# Refining a helical minibinder against A7TQS6

The surface that this minibinder covered on its target, the protein with UniProt accession A7TQS6, was formed by strands, helices and loops. It combined a patch of aliphatic and aromatic side chains with charged groups, most of them acidic. All structures and binding outcomes described here were predicted by computation, and none was measured in an assay.

Target sequence: MNEDGSVCNKILIAFQDNDQIANLKESVLGEVFRLDKANTNHDENIIKGLTWSTKYYEVRYDLYVDTFDDFEEWCKDLISSEYDDLREVLSGIIVIDSYTMEKDKIDQNKLLGQLGSVLQDKFFVFMNTNKDISQDVIDELNDDNSMQLTSDSGNSVEIINYHNVSNLKLNQYNEKIGFERVREIIDTCEWSGGHRVQTVEAKADSTDVDLESVFNRLKEARLKYLEIEDEDEREQFALEISNEFAEFLQ

Starting binder sequence: MSTEELMEELQRLYEEAMSTDDPEKFRELLERMLELAQEAMEQVPEGLSEEERERYRRAMERLIKFIQRAIDAVDNGDLKRARRLLMWIEILMDLYHRLF

Predicted structure:
Amino acid sequence: MNEDGSVCNKILIAFQDNDQIANLKESVLGEVFRLDKANTNHDENIIKGLTWSTKYYEVRYDLYVDTFDDFEEWCKDLISSEYDDLREVLSGIIVIDSYTMEKDKIDQNKLLGQLGSVLQDKFFVFMNTNKDISQDVIDELNDDNSMQLTSDSGNSVEIINYHNVSNLKLNQYNEKIGFERVREIIDTCEWSGGHRVQTVEAKADSTDVDLESVFNRLKEARLKYLEIEDEDEREQFALEISNEFAEFLQ
Amino acid sequence: MSTEELMEELQRLYEEAMSTDDPEKFRELLERMLELAQEAMEQVPEGLSEEERERYRRAMERLIKFIQRAIDAVDNGDLKRARRLLMWIEILMDLYHRLF
Repeated sequence: MNEDGSVCNKILIAFQDNDQIANLKESVLGEVFRLDKANTNHDENIIKGLTWSTKYYEVRYDLYVDTFDDFEEWCKDLISSEYDDLREVLSGIIVIDSYTMEKDKIDQNKLLGQLGSVLQDKFFVFMNTNKDISQDVIDELNDDNSMQLTSDSGNSVEIINYHNVSNLKLNQYNEKIGFERVREIIDTCEWSGGHRVQTVEAKADSTDVDLESVFNRLKEARLKYLEIEDEDEREQFALEISNEFAEFLQ
Repeated sequence: MSTEELMEELQRLYEEAMSTDDPEKFRELLERMLELAQEAMEQVPEGLSEEERERYRRAMERLIKFIQRAIDAVDNGDLKRARRLLMWIEILMDLYHRLF
């Protein structure tokens, strides 16, 4: 492994500390990160040297597993300027907690918006464990959150139900849900140091997008992004690239 | 001690702190980490631009603050919180490994 390029990709996953946390860790780490119980001590806070693999590329990353008692206190820490350097090194954040719809919900949803506003090119997922919130409500929340992200270069939270009560694979808009949606978000996030995966079948498949061109485009986009001095132009460039690659990876 | 040697020693102390169950030993390791971080703050690496030098100082101040919070948590009997703060300390140390 080339440590000269060092593993700089980091994902933070954080669980609310409750009596189901062991089951939630086993399920989420297994389904999203393919970390089975036999090969992984799920009590570890830091799991280094993992590989994220797709049909098109592989990257190395470290997984940081946090727990918290109070989402508000945890979230305010991450928003604060003391955590600027920590946020900058993350590829994204996954939070597992119960989403609250009423009464004190303004504080939770406001905090999600605030954290998203400081996570520029980082993915932000809230995995909701509250069984009483239907997929249609989740879809409306995500639409509202996305529409409120206008002039800032932040990223909106995507709320994803942990429980699939209706046993469906797609929502009303034909979009992936559940663990498959989480994996799709990670598949398309802004990684560093990605390596294109070549297989005999991929080389022979004429229906695939030109994978080498896609990875070269990604590398060129990253270099150009770093060279752009004007922040407005940089943000517009990042949005164009994100949309371009989302189209290729669906 | 050079900055690189200080960061390497910080990493060794961190790993020992993660592996011990003895609260008194754990606190001693955190105090040694604090001393090294304070020393590293005073020994700014050569060859840094003024911007990089200021970023280094802010980073070391943050590392020191997190270590102090972990020591305070141990003193308050909250070892669970102290160990969670170690995760943030590790991220900062890993970042500095890449920068300096």

The 100-residue binder initially engaged through its third and fourth helices. Its Phe66, Trp88, Ile91 and Leu92 gathered around target Leu86, while its Arg62, Lys65 and Arg69 paired with target carboxylates. Each step mutated the running best binder and was compared with it.

## Step 1: Glutamate 46 to asparagine and lysine 80 to arginine

Binder Glu46 lay in a loop without lasting target contact, and Lys80, in helix 4, formed a salt bridge with target Asp17. The pair of mutations was predicted to be neutral and was not kept. Asn46 remained unengaged, while Arg80 bridged target Asp17 and Asp69. The additional ion pair apparently contributed little.

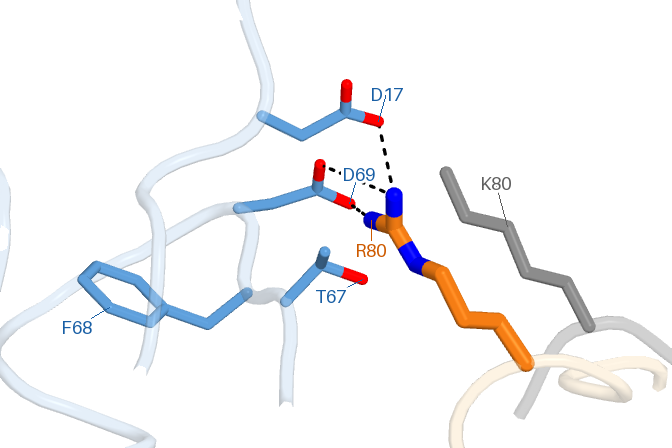
Lysine 80 to arginine near target Asp17 and Asp69, with the old side chain gray, the new one orange and target residues blue. Here and below, any dashes link polar atoms that lie close in one sampled model; a bond that most other predictions lack is treated as absent in the text.

## Step 2: Tyrosine 14 to tryptophan and methionine 18 to arginine

In binder helix 1, Tyr14 grazed target Ile46, and Met18 had no consistent partner. The prediction was that these mutations were probably deleterious, so both were dropped. Trp14 rested against target Ile46, and Arg18 paired with target Glu44 and hydrogen-bonded to the Ile46 backbone. Binder Lys80 lost its bridge to target Asp17, which may have offset these gains.

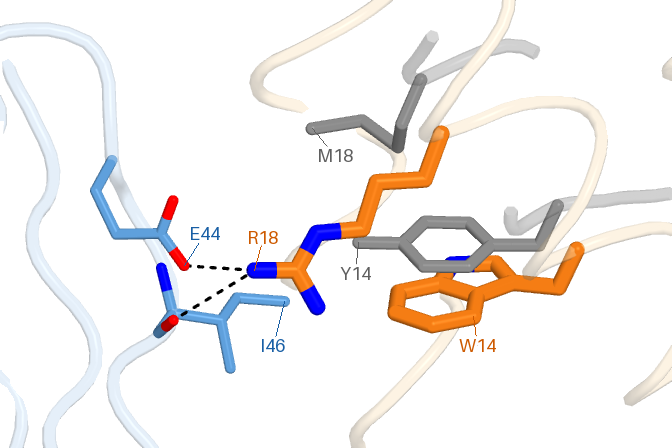
Tyrosine 14 to tryptophan and methionine 18 to arginine, with target Glu44 and Ile46.

## Step 3: Phenylalanine 66 to arginine

Phe66, in binder helix 3, lay against target Tyr83 and Leu86. The mutant was expected to be a weaker binder and was discarded. Arg66 hydrogen-bonded to the backbone of target Glu82, and neighboring binder Lys65 lost its salt bridge to that residue. A charged group was probably a poor substitute for a ring that covered nonpolar surface.

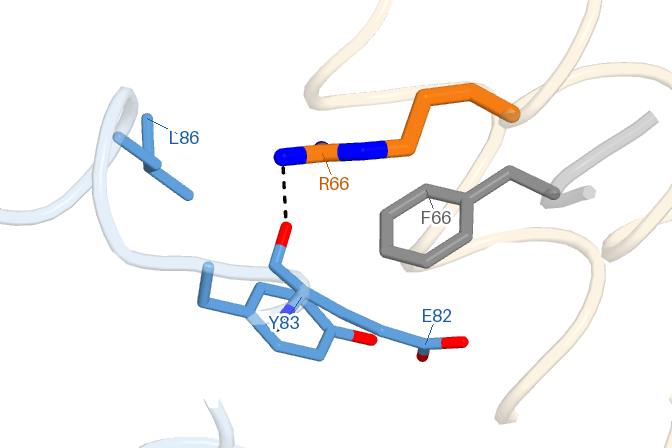
Phenylalanine 66 to arginine, with target Glu82, Tyr83 and Leu86.

## Step 4: Methionine 18 to tyrosine and isoleucine 91 to leucine

Binder Met18 lacked a regular partner, whereas Ile91, in helix 4, touched target Tyr64 and Leu86. Together the mutations were predicted to be beneficial, and this design became the running best. Tyr18 hydrogen-bonded to the backbone of target Asn45. Leu91 retained the old contacts and also reached target Lys10 and Val89. Either an anchor for helix 1 or the fit of leucine, which branches farther from the backbone, could have helped.

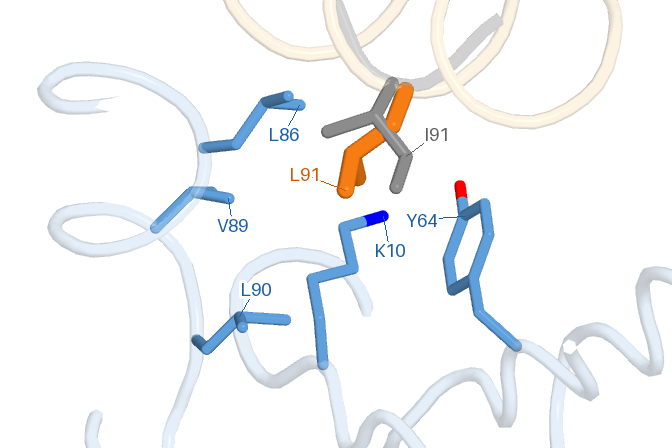
Isoleucine 91 to leucine, with target Lys10, Tyr64, Leu86 and Val89.

## Step 5: Tryptophan 88 to valine and aspartate 94 to tyrosine

In binder helix 4, Trp88 nestled among target Leu12, Leu78, Tyr83 and Leu86. Asp94 paired with target Lys10 and Lys48, near the like charge of target Asp62. The variant was expected to be a slightly weaker binder and was set aside.

The binder shifted on the target. Val88 touched only target Tyr83, while Tyr94 lay along target Ser6, Val7 and Cys8, hydrogen-bonding to the backbone of the last. Lost nonpolar bulk or lost salt bridges could explain the decline, perhaps cushioned by the new tyrosine contacts.

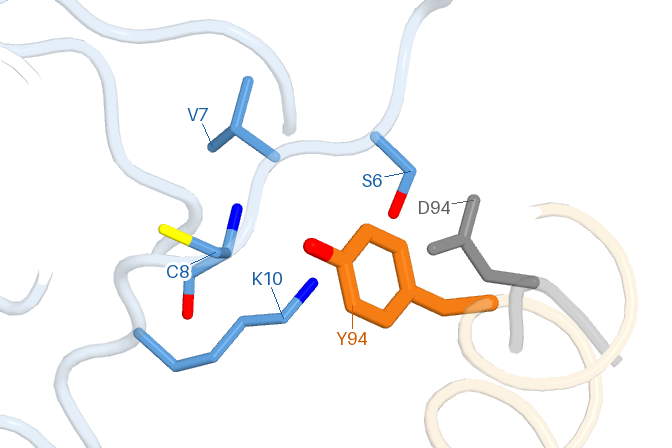
Aspartate 94 to tyrosine near target Ser6, Val7, Cys8 and Lys10, with the old binder overlaid on the new pose.

## Step 6: Proline 45 to glutamate and lysine 65 to arginine

Binder Pro45 was a loop residue with no persistent target contact, and Lys65, in helix 3, formed a salt bridge with target Glu82. The predicted effect was neutral, and neither mutation was retained. Glu45 found no partner and Arg65 reproduced the lysine's contacts, suggesting that either positive side chain served.

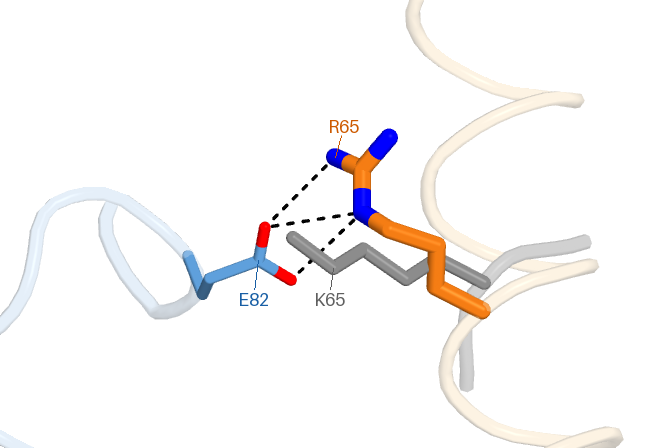
Lysine 65 to arginine, with target Glu82.

## Step 7: Leucine 91 to isoleucine

Binder Leu91 touched target Lys10, Tyr64, Leu86 and Val89. Restoring isoleucine was predicted to be neutral, so leucine stayed. Ile91 contacted only target Tyr64 and Leu86. Because this reversion separated the mutations of step 4, it suggested that leucine's additional reach mattered little when Tyr18 was present.

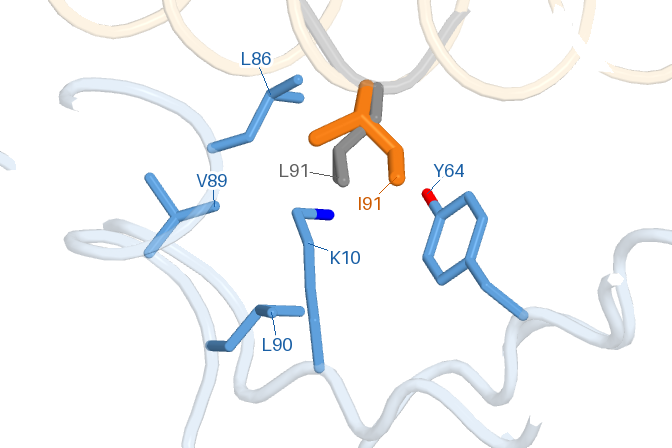
Leucine 91 to isoleucine, with target Lys10, Tyr64, Leu86 and Val89.

## Step 8: Tyrosine 18 to arginine

Binder Tyr18 hydrogen-bonded to the backbone of target Asn45. The mutant was expected to bind about equally well, and tyrosine remained. Arg18 merely brushed target Glu44, Asn45 and Ile46. The hydrogen bond therefore seemed dispensable, and no single contact accounted for the gain in step 4. Nor was arginine at this position an obvious culprit for step 2.

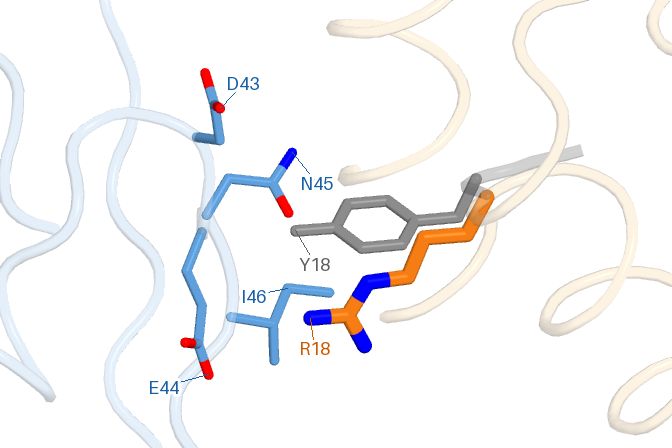
Tyrosine 18 to arginine, with target Glu44, Asn45 and Ile46.

## Step 9: Leucine 85 to tyrosine

Leu85, in binder helix 4, made no sustained contact with the target. The mutation was predicted to be slightly beneficial and entered the running best. Tyr85 only skimmed target Tyr83, while adjacent binder Arg84 gained a salt bridge with target Asp66. The benefit may have been indirect, since the ring's own contact explained little.

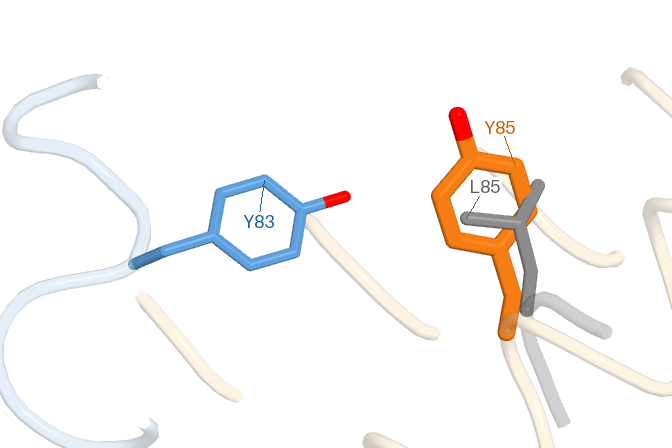
Leucine 85 to tyrosine, with target Tyr83.

## Step 10: Leucine 95 to isoleucine

Leu95, late in binder helix 4, leaned on target Asp85 and Val89. This exchange was predicted to be neutral and was not adopted. Ile95 touched target Leu86 and Val89, apparently trading one comparable fit for another.

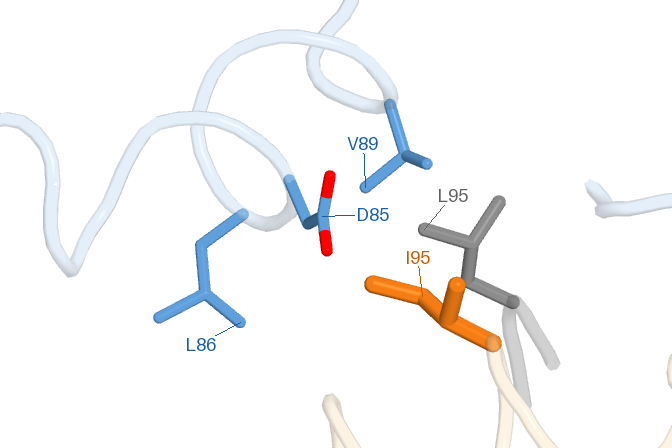
Leucine 95 to isoleucine, with target Asp85, Leu86 and Val89.

## Step 11: Lysine 80 to arginine

In the running best, binder Lys80 bridged target Asp17 and Asp69. Predicted binding was essentially unchanged by the mutation, and lysine was retained. Arg80 kept these bridges and also lay against target Asp17. As in step 1, the choice between positive side chains seemed unimportant.

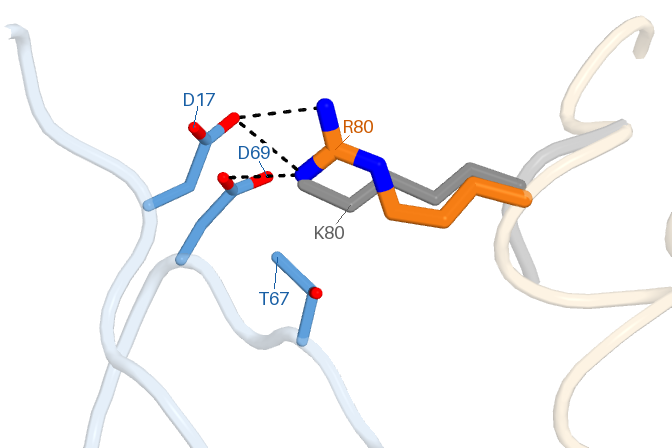
Lysine 80 to arginine, with target Asp17, Thr67 and Asp69.

## Step 12: Arginine 58 to glutamate

Arg58, in binder helix 3, had no stable partner on the target. Reversing its charge was predicted to be neutral, leaving the running best unchanged. Glu58 was equally unengaged, and probably too distant for the acidic surface to repel it appreciably.

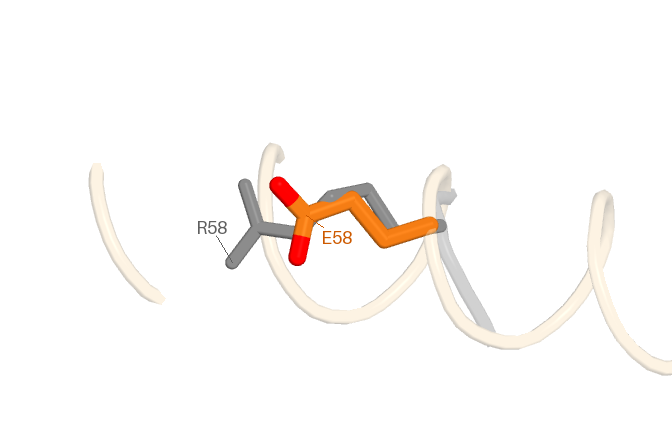
Arginine 58 to glutamate, with no target residue near enough to be drawn.

## Step 13: Tyrosine 14 to tryptophan, aspartate 94 to glutamate and leucine 95 to isoleucine

Binder Tyr14 lightly touched target Ile46, Asp94 paired with target Lys10, and Leu95 met target Asp85 and Val89. The triple mutant was expected to be a stronger binder and became the running best.

Trp14 settled against target Ile46. The longer Glu94 bridged target Lys10 and Lys48 and touched Val7, although it lay near the negative charge of target Asp62. Ile95 contacted target Val7, Leu86 and Val89. Since Ile95 alone had been neutral, the gain plausibly involved the larger ring, the longer acid or the combination. Trp14 had also appeared in the probably deleterious pair of step 2, so its individual value remained uncertain.

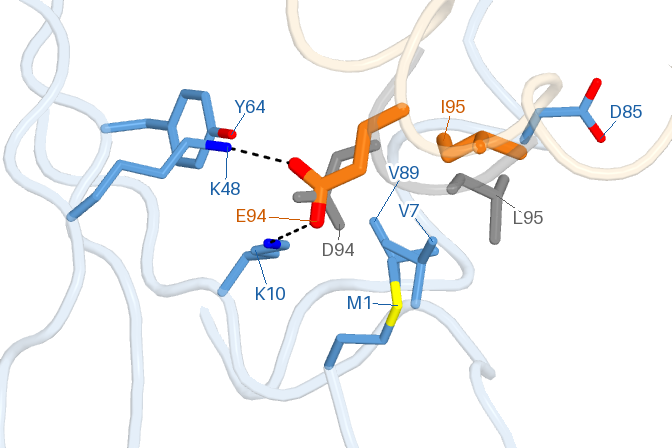
Aspartate 94 to glutamate and leucine 95 to isoleucine, with target Val7, Lys10, Lys48, Asp85 and Val89.

## Step 14: Glutamate 90 to methionine

Glu90, in binder helix 4, lay against target Ile46 and Tyr64, hydrogen-bonded to that tyrosine and paired with target Lys48. The mutation was predicted to be deleterious and was rejected. Met90 kept only the contact with target Ile46. The likely cause was removal of the carboxylate, whose salt bridge and hydrogen bond methionine did not replace.

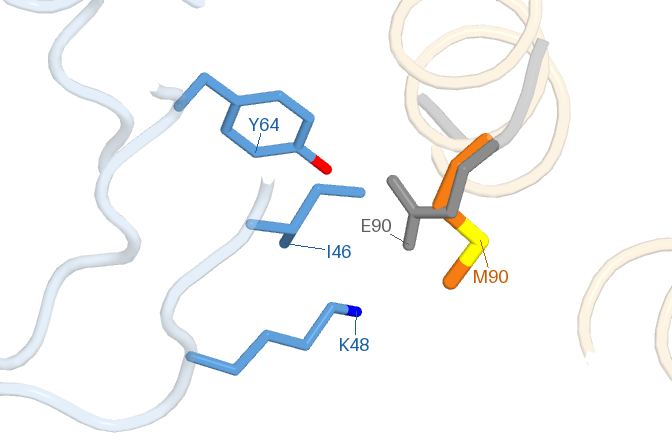
Glutamate 90 to methionine, with target Ile46, Lys48 and Tyr64.

## The final design and the target's preferences

The best design overall came from step 13. It carried Trp14, Tyr18, Tyr85, Leu91, Glu94 and Ile95, and was expected to be a far stronger binder than the starting design, with a confidently predicted interface.

Final binder sequence: MSTEELMEELQRLWEEAYSTDDPEKFRELLERMLELAQEAMEQVPEGLSEEERERYRRAMERLIKFIQRAIDAVDNGDLKRARRYLMWIELLMEIYHRLF

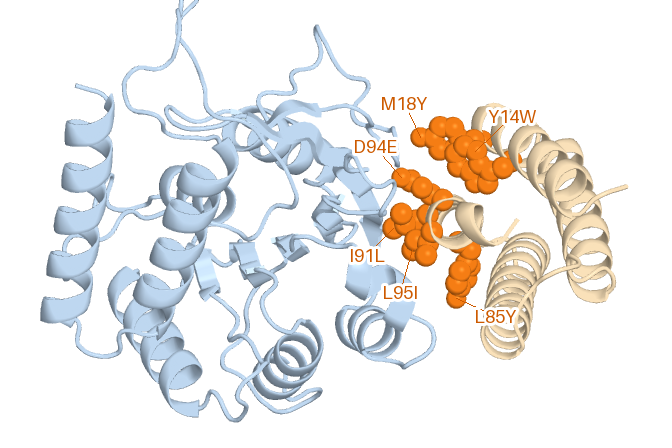
The final complex, with the target pale blue, the binder pale orange and side chains that differ from the start as orange spheres.

The predictions favored a nonpolar center carried mainly by binder helix 4. Aromatic Phe66 and Trp88 covered target Tyr83 and Leu86, accompanied by binder Met87, Leu92 and either leucine or isoleucine at positions 91 and 95. Binder Trp14 and Tyr18 extended the interface over the target loop from Glu44 to Ile46, although neither was shown to be essential, and Tyr85 added a slight predicted benefit.

Around this center, the predictions favored complementary charges. Acidic side chains at binder positions 90 and 94 faced target Lys48 and Lys10, while basic ones at 62, 65, 69, 80, 81 and 84 met target carboxylates. Lysine and arginine served alike at 65 and 80, and mutations at the unengaged positions 45, 46 and 58 offered no evident gain. The changes to avoid were a positive charge in place of Phe66, a nonpolar replacement for Glu90 and, less strongly, shrinking Trp88 while removing the acid at position 94.